# Shaping a minibinder for ribosomal protein uL11

The target is large ribosomal subunit protein uL11 from Aeropyrum pernix.

Target sequence: MVKGSQVKPSTTELLLKAVSAKAPSGDPIHQKIGDLPFEKIVEIAIEKKPDLLAKTLKAAVKTILGSARSIGVTVDGKDPKEVTRQVDEGVYDAVLAKYEEKWEEAEG

Starting minibinder: SFEEMRLEAEFRSKLIDAIADLVRAVKRLKAEGKLEEKAEEIVRKFVRDVFALIKKYKKDPEEVREYVLDRLGALPPEVVEEFKKEYEKAAAAQ

A model of the two together, with the target as the first chain:
């Protein structure tokens, strides 16, 4: 019996599960399918670390925010584009610091 | 319910905007070398804005305090300590 690989859930699949949605929005700009707290975005970024090119937690989070935007998921009540801007402004730095050790320990 | 989830997201969005305003003010004042002079003023404004949101959305001030503190930890300690002081005063005045 060969046990070589298993299908890992995609970023989209993780986001859909987190908002309890069956499919991405057909119109992500005008039809949102759910909202997530920022901390959930961080958790997904850490889980996807082996599959991401990002070298830092902040960069990984911005990648997940991009995926959230593409399927119509808002974060902390905002379009992920605005959340990305607030991440760059340092609004979430304290939250990110709480996850830094978990990020460093994650495989990838 | 959907209505409760919608109001919660709306409150969180506005609260984070207020935090972003504070972060921006702190960065500007640090760059100008005026943070120690002006920290009390900008924190007092921030706390006033937070309590306006607490009242509008009927939130528990202690829960909001903890949420905000979790997000201020990257700011200079003098700002965080001023926040704790002003928040306690504002909560007592309610």
């Amino acid at each position: 019996m060969v046990k070589g690989s298993q299908v890992k859930p995609s970023t989209t699949e993780l986001l859909l599960k987190a908002v309890s949605a069956k499919a991405p929005s057909g119109d992500p700009i005008h039809q949102k399918i759910g909202d997530l707290p920022f901390e959930k975005i961080v958790e997904i970024a850490i889980e996807k670390k082996p599959d991401l090119l990002a070298k830092t937690l902040k960069a990984a989070v911005k990648t997940i925010l991009g995926s959230a935007r593409s399927i119509g998921v808002t974060v902390d009540g905002k379009d992920p584009k605005e959340v990305t801007r607030q991440v760059d402004e340092g609004v979430y730095d304290a939250v990110l610091a709480k996850y830094e050790e978990k990020w460093e320990e994650a495989e990838g | 319910s959907f209505e409760e989830m919608r109001l919660e997201a709306e409150f969180r969005s506005k609260l984070i905007d207020a935090i972003a305003d504070l972060v921006r003010a702190v960065k500007r004042l640090k760059a100008e070398g005026k943070l120690e002079e002006k920290a009390e003023e900008i924190v007092r404004k921030f706390v006033r804005d937070v309590f306006a949101l607490i009242k509008k959305y009927k939130k528990d001030p202690e829960e909001v305090r903890e949420y905000v503190l979790d997000r201020l930890g990257a700011l200079p300690p003098e700002v965080v300590e001023e926040f704790k002081k002003e928040y306690e005063k504002a909560a007592a005045a309610q």

Every structure and binding outcome here is a prediction, with no experimental measurement behind it.

## The binding face of helix 1

Is the binder's S13D variant predicted to retain less affinity than the starting design?

Result: Yes, it is predicted to retain less, so S13 stays. The serine rests against target G77 and hydrogen-bonds to target K78. Aspartate makes a salt bridge with that lysine, but its neighbours pay: binder R12 loses its bridge to target D35, I16 leaves target D76, and D17 loses its hydrogen bond to target Q86. Those losses may outweigh the new charge pair.

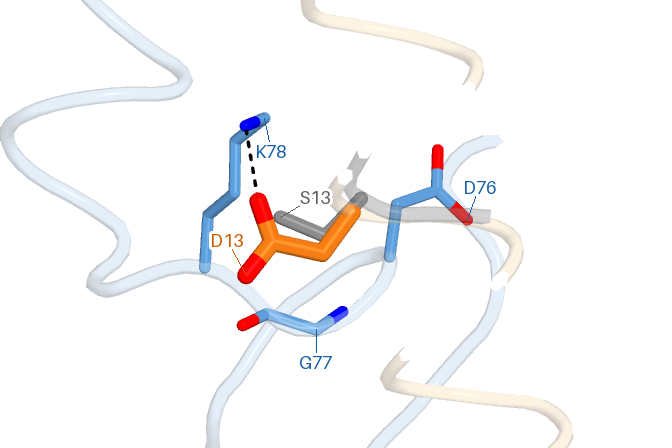
S13D beside target D76, G77 and K78, with the old side chain in gray, the new one in orange and target residues in blue. These views use one predicted model apiece and draw its polar contacts as dashes; the text counts only contacts that most of the models share.

Is K27R worth pursuing for binding?

Result: No, predicted binding is far worse. Binder K27 donates a hydrogen bond to the backbone of target E89. Arginine keeps the positive charge, but the complex can no longer be modelled reliably. Its broad, flat tip may fit poorly where lysine's compact amine sits.

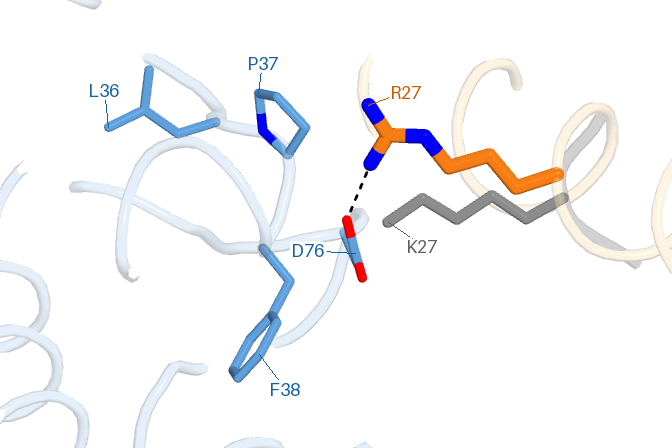
K27R with the old binder laid onto the new pose, showing target L36, P37, F38 and D76.

Would V23L be a favourable swap for binding the target?

Result: No, it is predicted to be very unfavourable. Binder V23 only grazes target E89 and V91, and with leucine the binder finds no convincing placement. Such light contacts do not explain so large a drop.

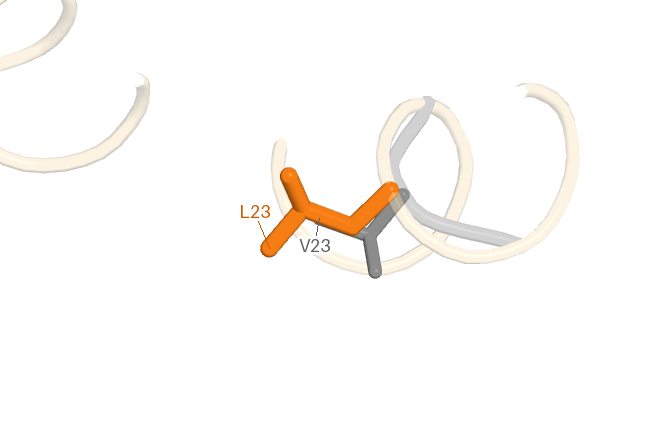
V23L with the old binder overlaid on the new pose and no target residue near enough to draw.

Does A20V leave the binder with less predicted affinity?

Result: No, it is predicted to hold more, and it becomes the best design so far. Alanine sits against target V91, whereas the larger, branched valine meets target Q86. Nearby, binder A9 gains contact with target D35 and S13 adds a backbone hydrogen bond to target D76, though some contacts go, including binder I16's with target Y92. Valine may seat the helix better along the target's loops.

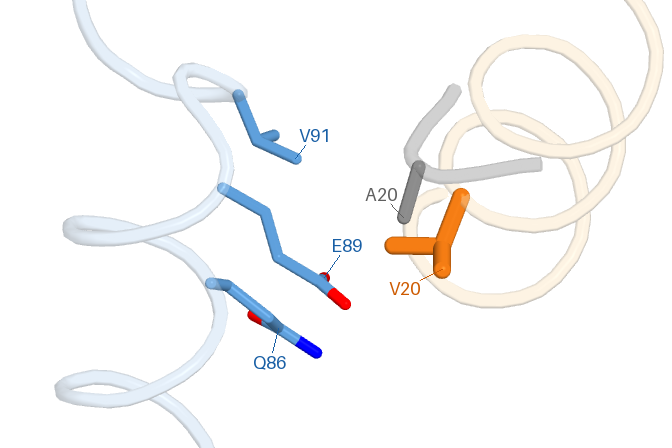
A20V with target Q86, E89 and V91.

## Helix 3 and the charged contacts

With V20 in place, is D70E worth pursuing?

Result: Not for binding, which is predicted to be about unchanged, so D70 stays. This binder aspartate forms a salt bridge with target K98, touches target V95 and lies near the like charge of target E39. Glutamate, one carbon longer, loses the V95 contact but keeps both charge interactions, suggesting that charge matters more here than exact length.

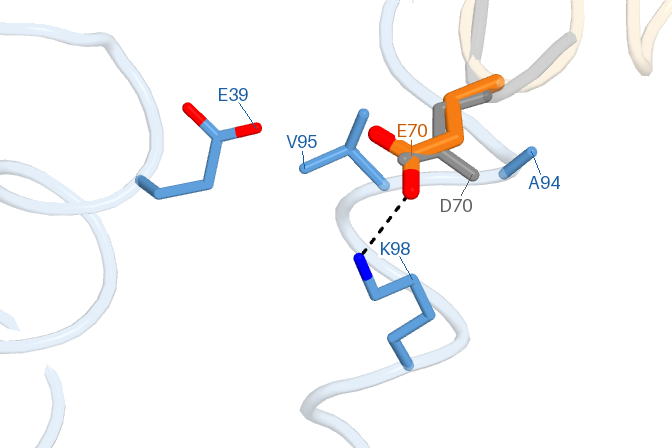
D70E among target E39, A94, V95 and K98.

Is D70W a favourable change at the same position?

Result: No, the prediction is strongly unfavourable, and no dependable bound arrangement emerges. Tryptophan cannot replace the salt bridge to target K98, and its large ring may be hard to accommodate beside target V95.

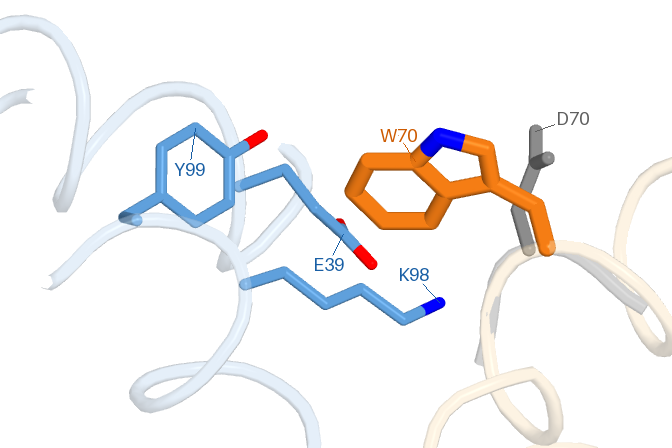
D70W with the old binder superimposed on the new pose, showing target E39, K98 and Y99.

Is R71L expected to retain less affinity than the best design so far?

Result: Yes, its computed affinity is lower. Binder R71 does two jobs, pairing with target E39 and lying against target V91 and Y92. Leucine still makes hydrophobic contact, now with target Y92 and V95, but cannot form the salt bridge. Packing gained elsewhere, such as binder I16 against target Y92, apparently fails to compensate.

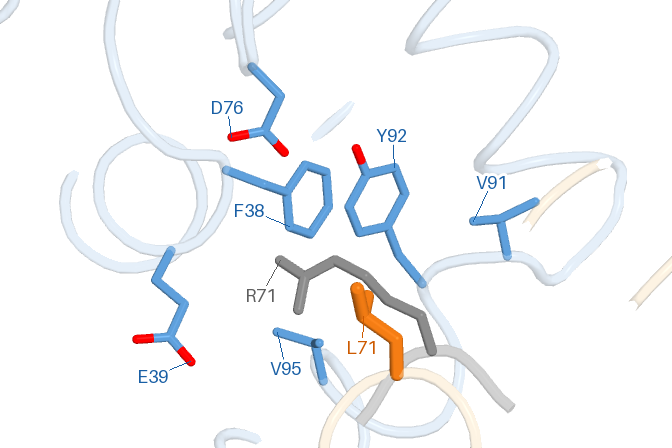
R71L with target F38, E39, D76, V91, Y92 and V95.

Is the combination R24N+D70R+R71K worth pursuing?

Result: No, it is predicted to bind far worse, with no trustworthy docking. Asparagine removes the charge that binder R24 offers target E89. Arginine at 70 reverses the charge that pairs with target K98, while lysine at 71 reshapes the partner of target E39. All three swaps alter salt-bridging residues, so this step cannot single out a cause.

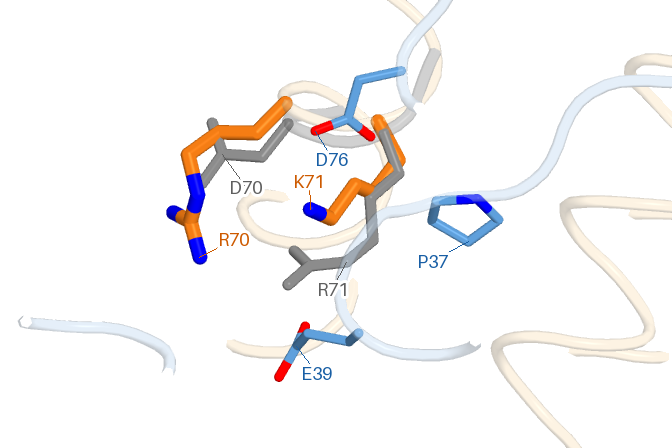
R71K and D70R with the old binder laid onto the new pose, showing target P37, E39 and D76.

## In and around helix 1

Could F2Y+A25E+A39L be favourable for binding?

Result: Yes, slightly favourable in the prediction, and all three swaps join the best design so far. Binder positions 2 and 25 lie in helix 1 and position 39 in helix 2, and none keeps consistent contact with the target before or after. The effect may come through the binder's own fold or surface charge, but no single swap can take the credit.

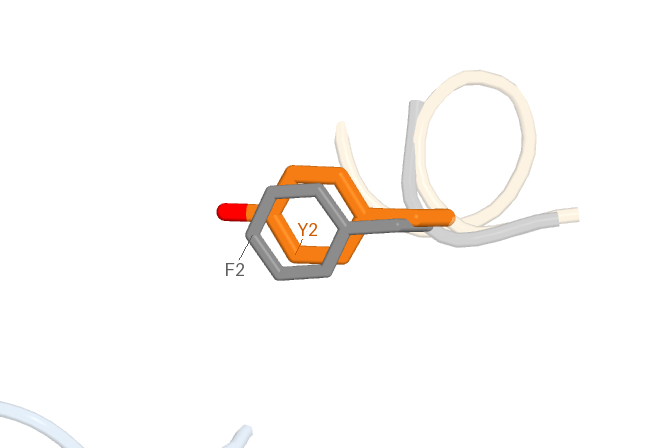
F2Y, with no target residue close enough to show.

Does A18L lower the predicted affinity?

Result: No, predicted affinity stays about the same, and the swap is not kept. Neither alanine nor leucine at this helix 1 position engages the target. Elsewhere, binder R71 slips off target V91 and binder A74 stops packing against target G90, with little apparent cost.

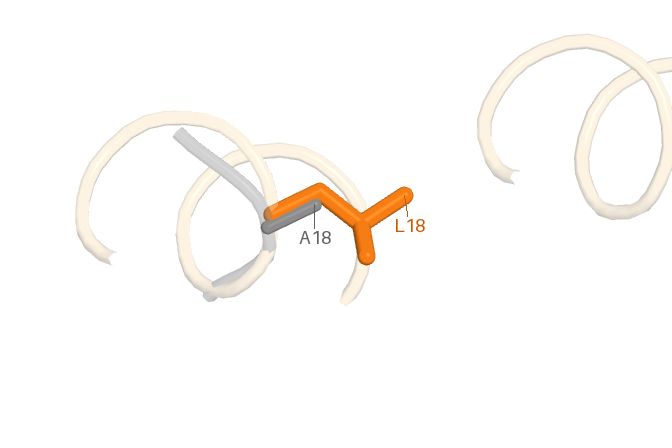
A18L, with no target residue within drawing range.

Is L15V+D17N+V20A worth taking further?

Result: No, modelled binding is worse. Binder position 15 stays out of the interface. Neutral asparagine at 17 trades the salt bridge to target K78 for a hydrogen bond to target Q86, and alanine at 20 shifts from Q86 back to target V91. Binder S13 also loses its hydrogen bonds to K78. A looser hold on that lysine and the reversal of A20V are both plausible causes, which this step cannot separate.

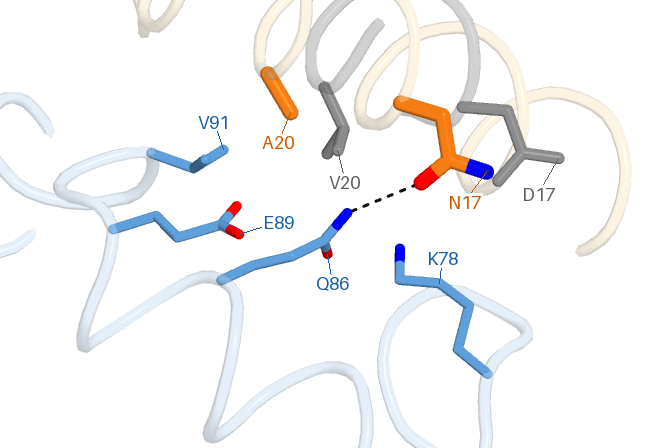
V20A and D17N with target K78, Q86, E89 and V91.

## Helix 4 and the loop before it

Is V79A a favourable swap for binding?

Result: Yes, it is predicted to be slightly favourable and is carried forward. Neither valine nor alanine at this position in the binder's helix 4 makes lasting contact with the target. Alanine generally suits a helix better than beta-branched valine does, so the small gain may reflect a steadier fold.

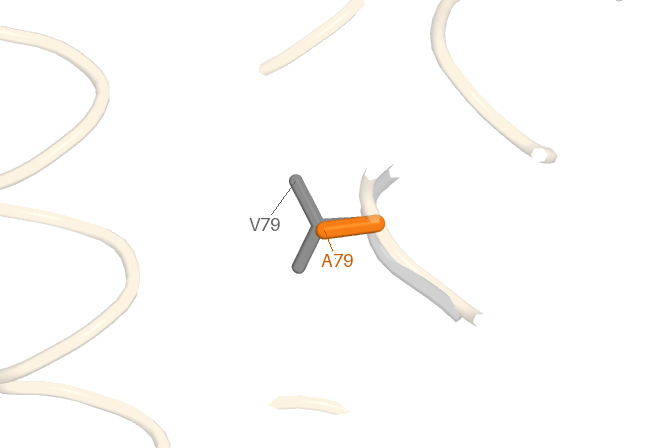
V79A, with no target residue near enough to appear.

Is L75V predicted to hold less affinity than the best design so far?

Result: No, it is predicted to hold more, and the swap is kept. Binder position 75 lies in the loop between helices 3 and 4, with no persistent target contact in either form. Direct contacts do not explain the gain, though a shorter side chain might help the loop settle.

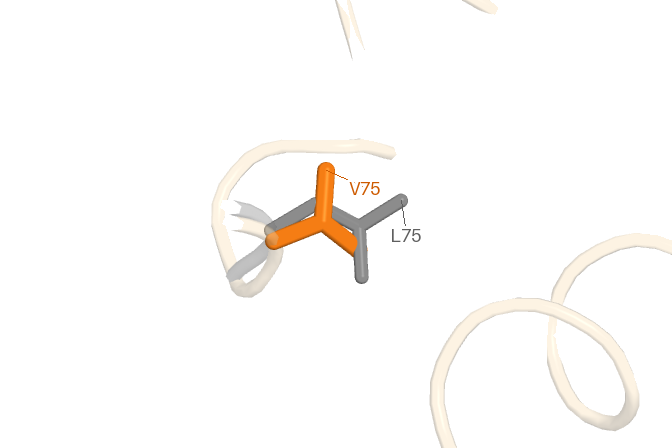
L75V, with no target residue close enough to draw.

Is R24H+R71V+A74S worth pursuing for binding?

Result: No, expected binding is far worse, and the binder's placement becomes uncertain. The swaps remove the arginines that pair with target E89 and E39, and neither valine nor mostly neutral histidine replaces their charge. They also add a hydroxyl at binder position 74, where alanine nestles against target G90 and shares a backbone hydrogen bond with it. Any of these could contribute.

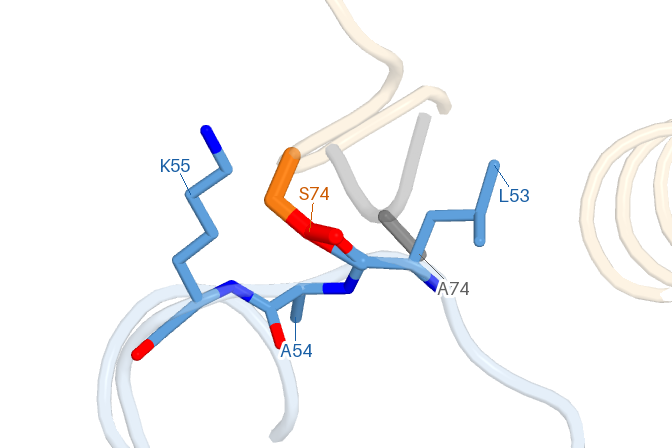
A74S with the old binder overlaid on the new pose, showing target L53, A54 and K55.

## Across the faces of helices 3 and 1

On the updated design, is D70W a favourable change?

Result: No, it is again predicted to be very unfavourable, with no reliable model of the complex. Here binder D70 bridges to target K98, and both touches target V95 and shares a backbone hydrogen bond with it. The same outcome on two backgrounds suggests that a bulky, neutral ring suits this site poorly.

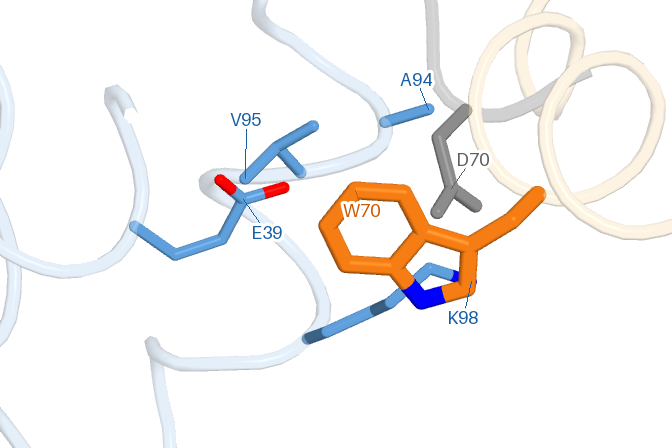
D70W with target E39, A94, V95 and K98.

Does I16S+V20H+L72W retain less predicted affinity than the best design so far?

Result: Yes, far less is predicted, and no clear binding mode remains. Binder I16 lies against target D76 and K78, V20 meets target Q86, and the loop residue L72 just brushes target V91. Serine strips away packing surface, while histidine and tryptophan add bulk. A gap, crowding or both could be responsible.

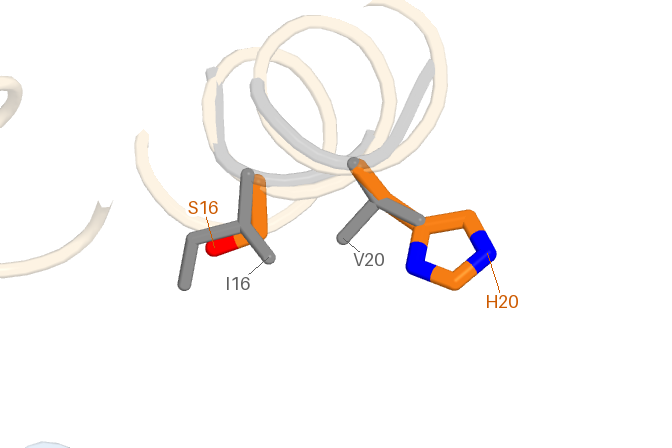
I16S and V20H with the old binder laid onto the new pose and no target residue near enough to show.

## The whole interface

The best design overall carries F2Y+A20V+A25E+A39L+L75V+V79A. It is predicted to bind far better than the starting design, and its interface is modelled with confidence.

Final sequence: SYEEMRLEAEFRSKLIDAIVDLVREVKRLKAEGKLEEKLEEIVRKFVRDVFALIKKYKKDPEEVREYVLDRLGAVPPEAVEEFKKEYEKAAAAQ

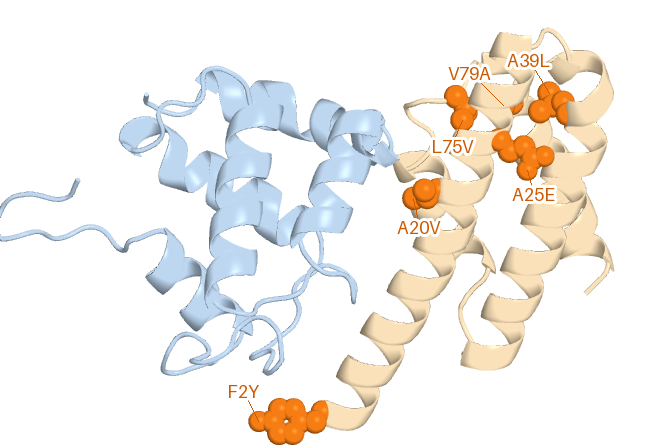
The final complex, with the target in pale blue, the binder in pale orange and side chains that differ from the start as orange spheres.

## What uL11 wants from a binder

The predictions favour a binder that answers a largely acidic surface with basic side chains: R12 for target D35 and D76, R24 for target E89, and R71 for target E39, with R71 also covering target V91 and Y92. The target's lysines take acidic partners, binder D17 for K78 and either aspartate or glutamate at binder position 70 for K98. Support for R12, D17 and R24 is less direct, since none is swapped alone.

Between the charges, the models favour a close fit: serine at binder position 13 against the target's D76 to K78 loop, and valine over alanine at 20 against target Q86. Binder K27 reaches the backbone of target E89, while I16 and A74 supply packing at that loop and at target G90, respectively. Positions outside the interface deserve attention too, as L75V and, more modestly, V79A improve predicted binding without steady target contact.

The predictions argue against aspartate at binder position 13, leucine at 23 or 71, arginine at 27 and tryptophan at 70. They favour keeping the existing charge pairs and adjusting the fit through small changes in and around the interface.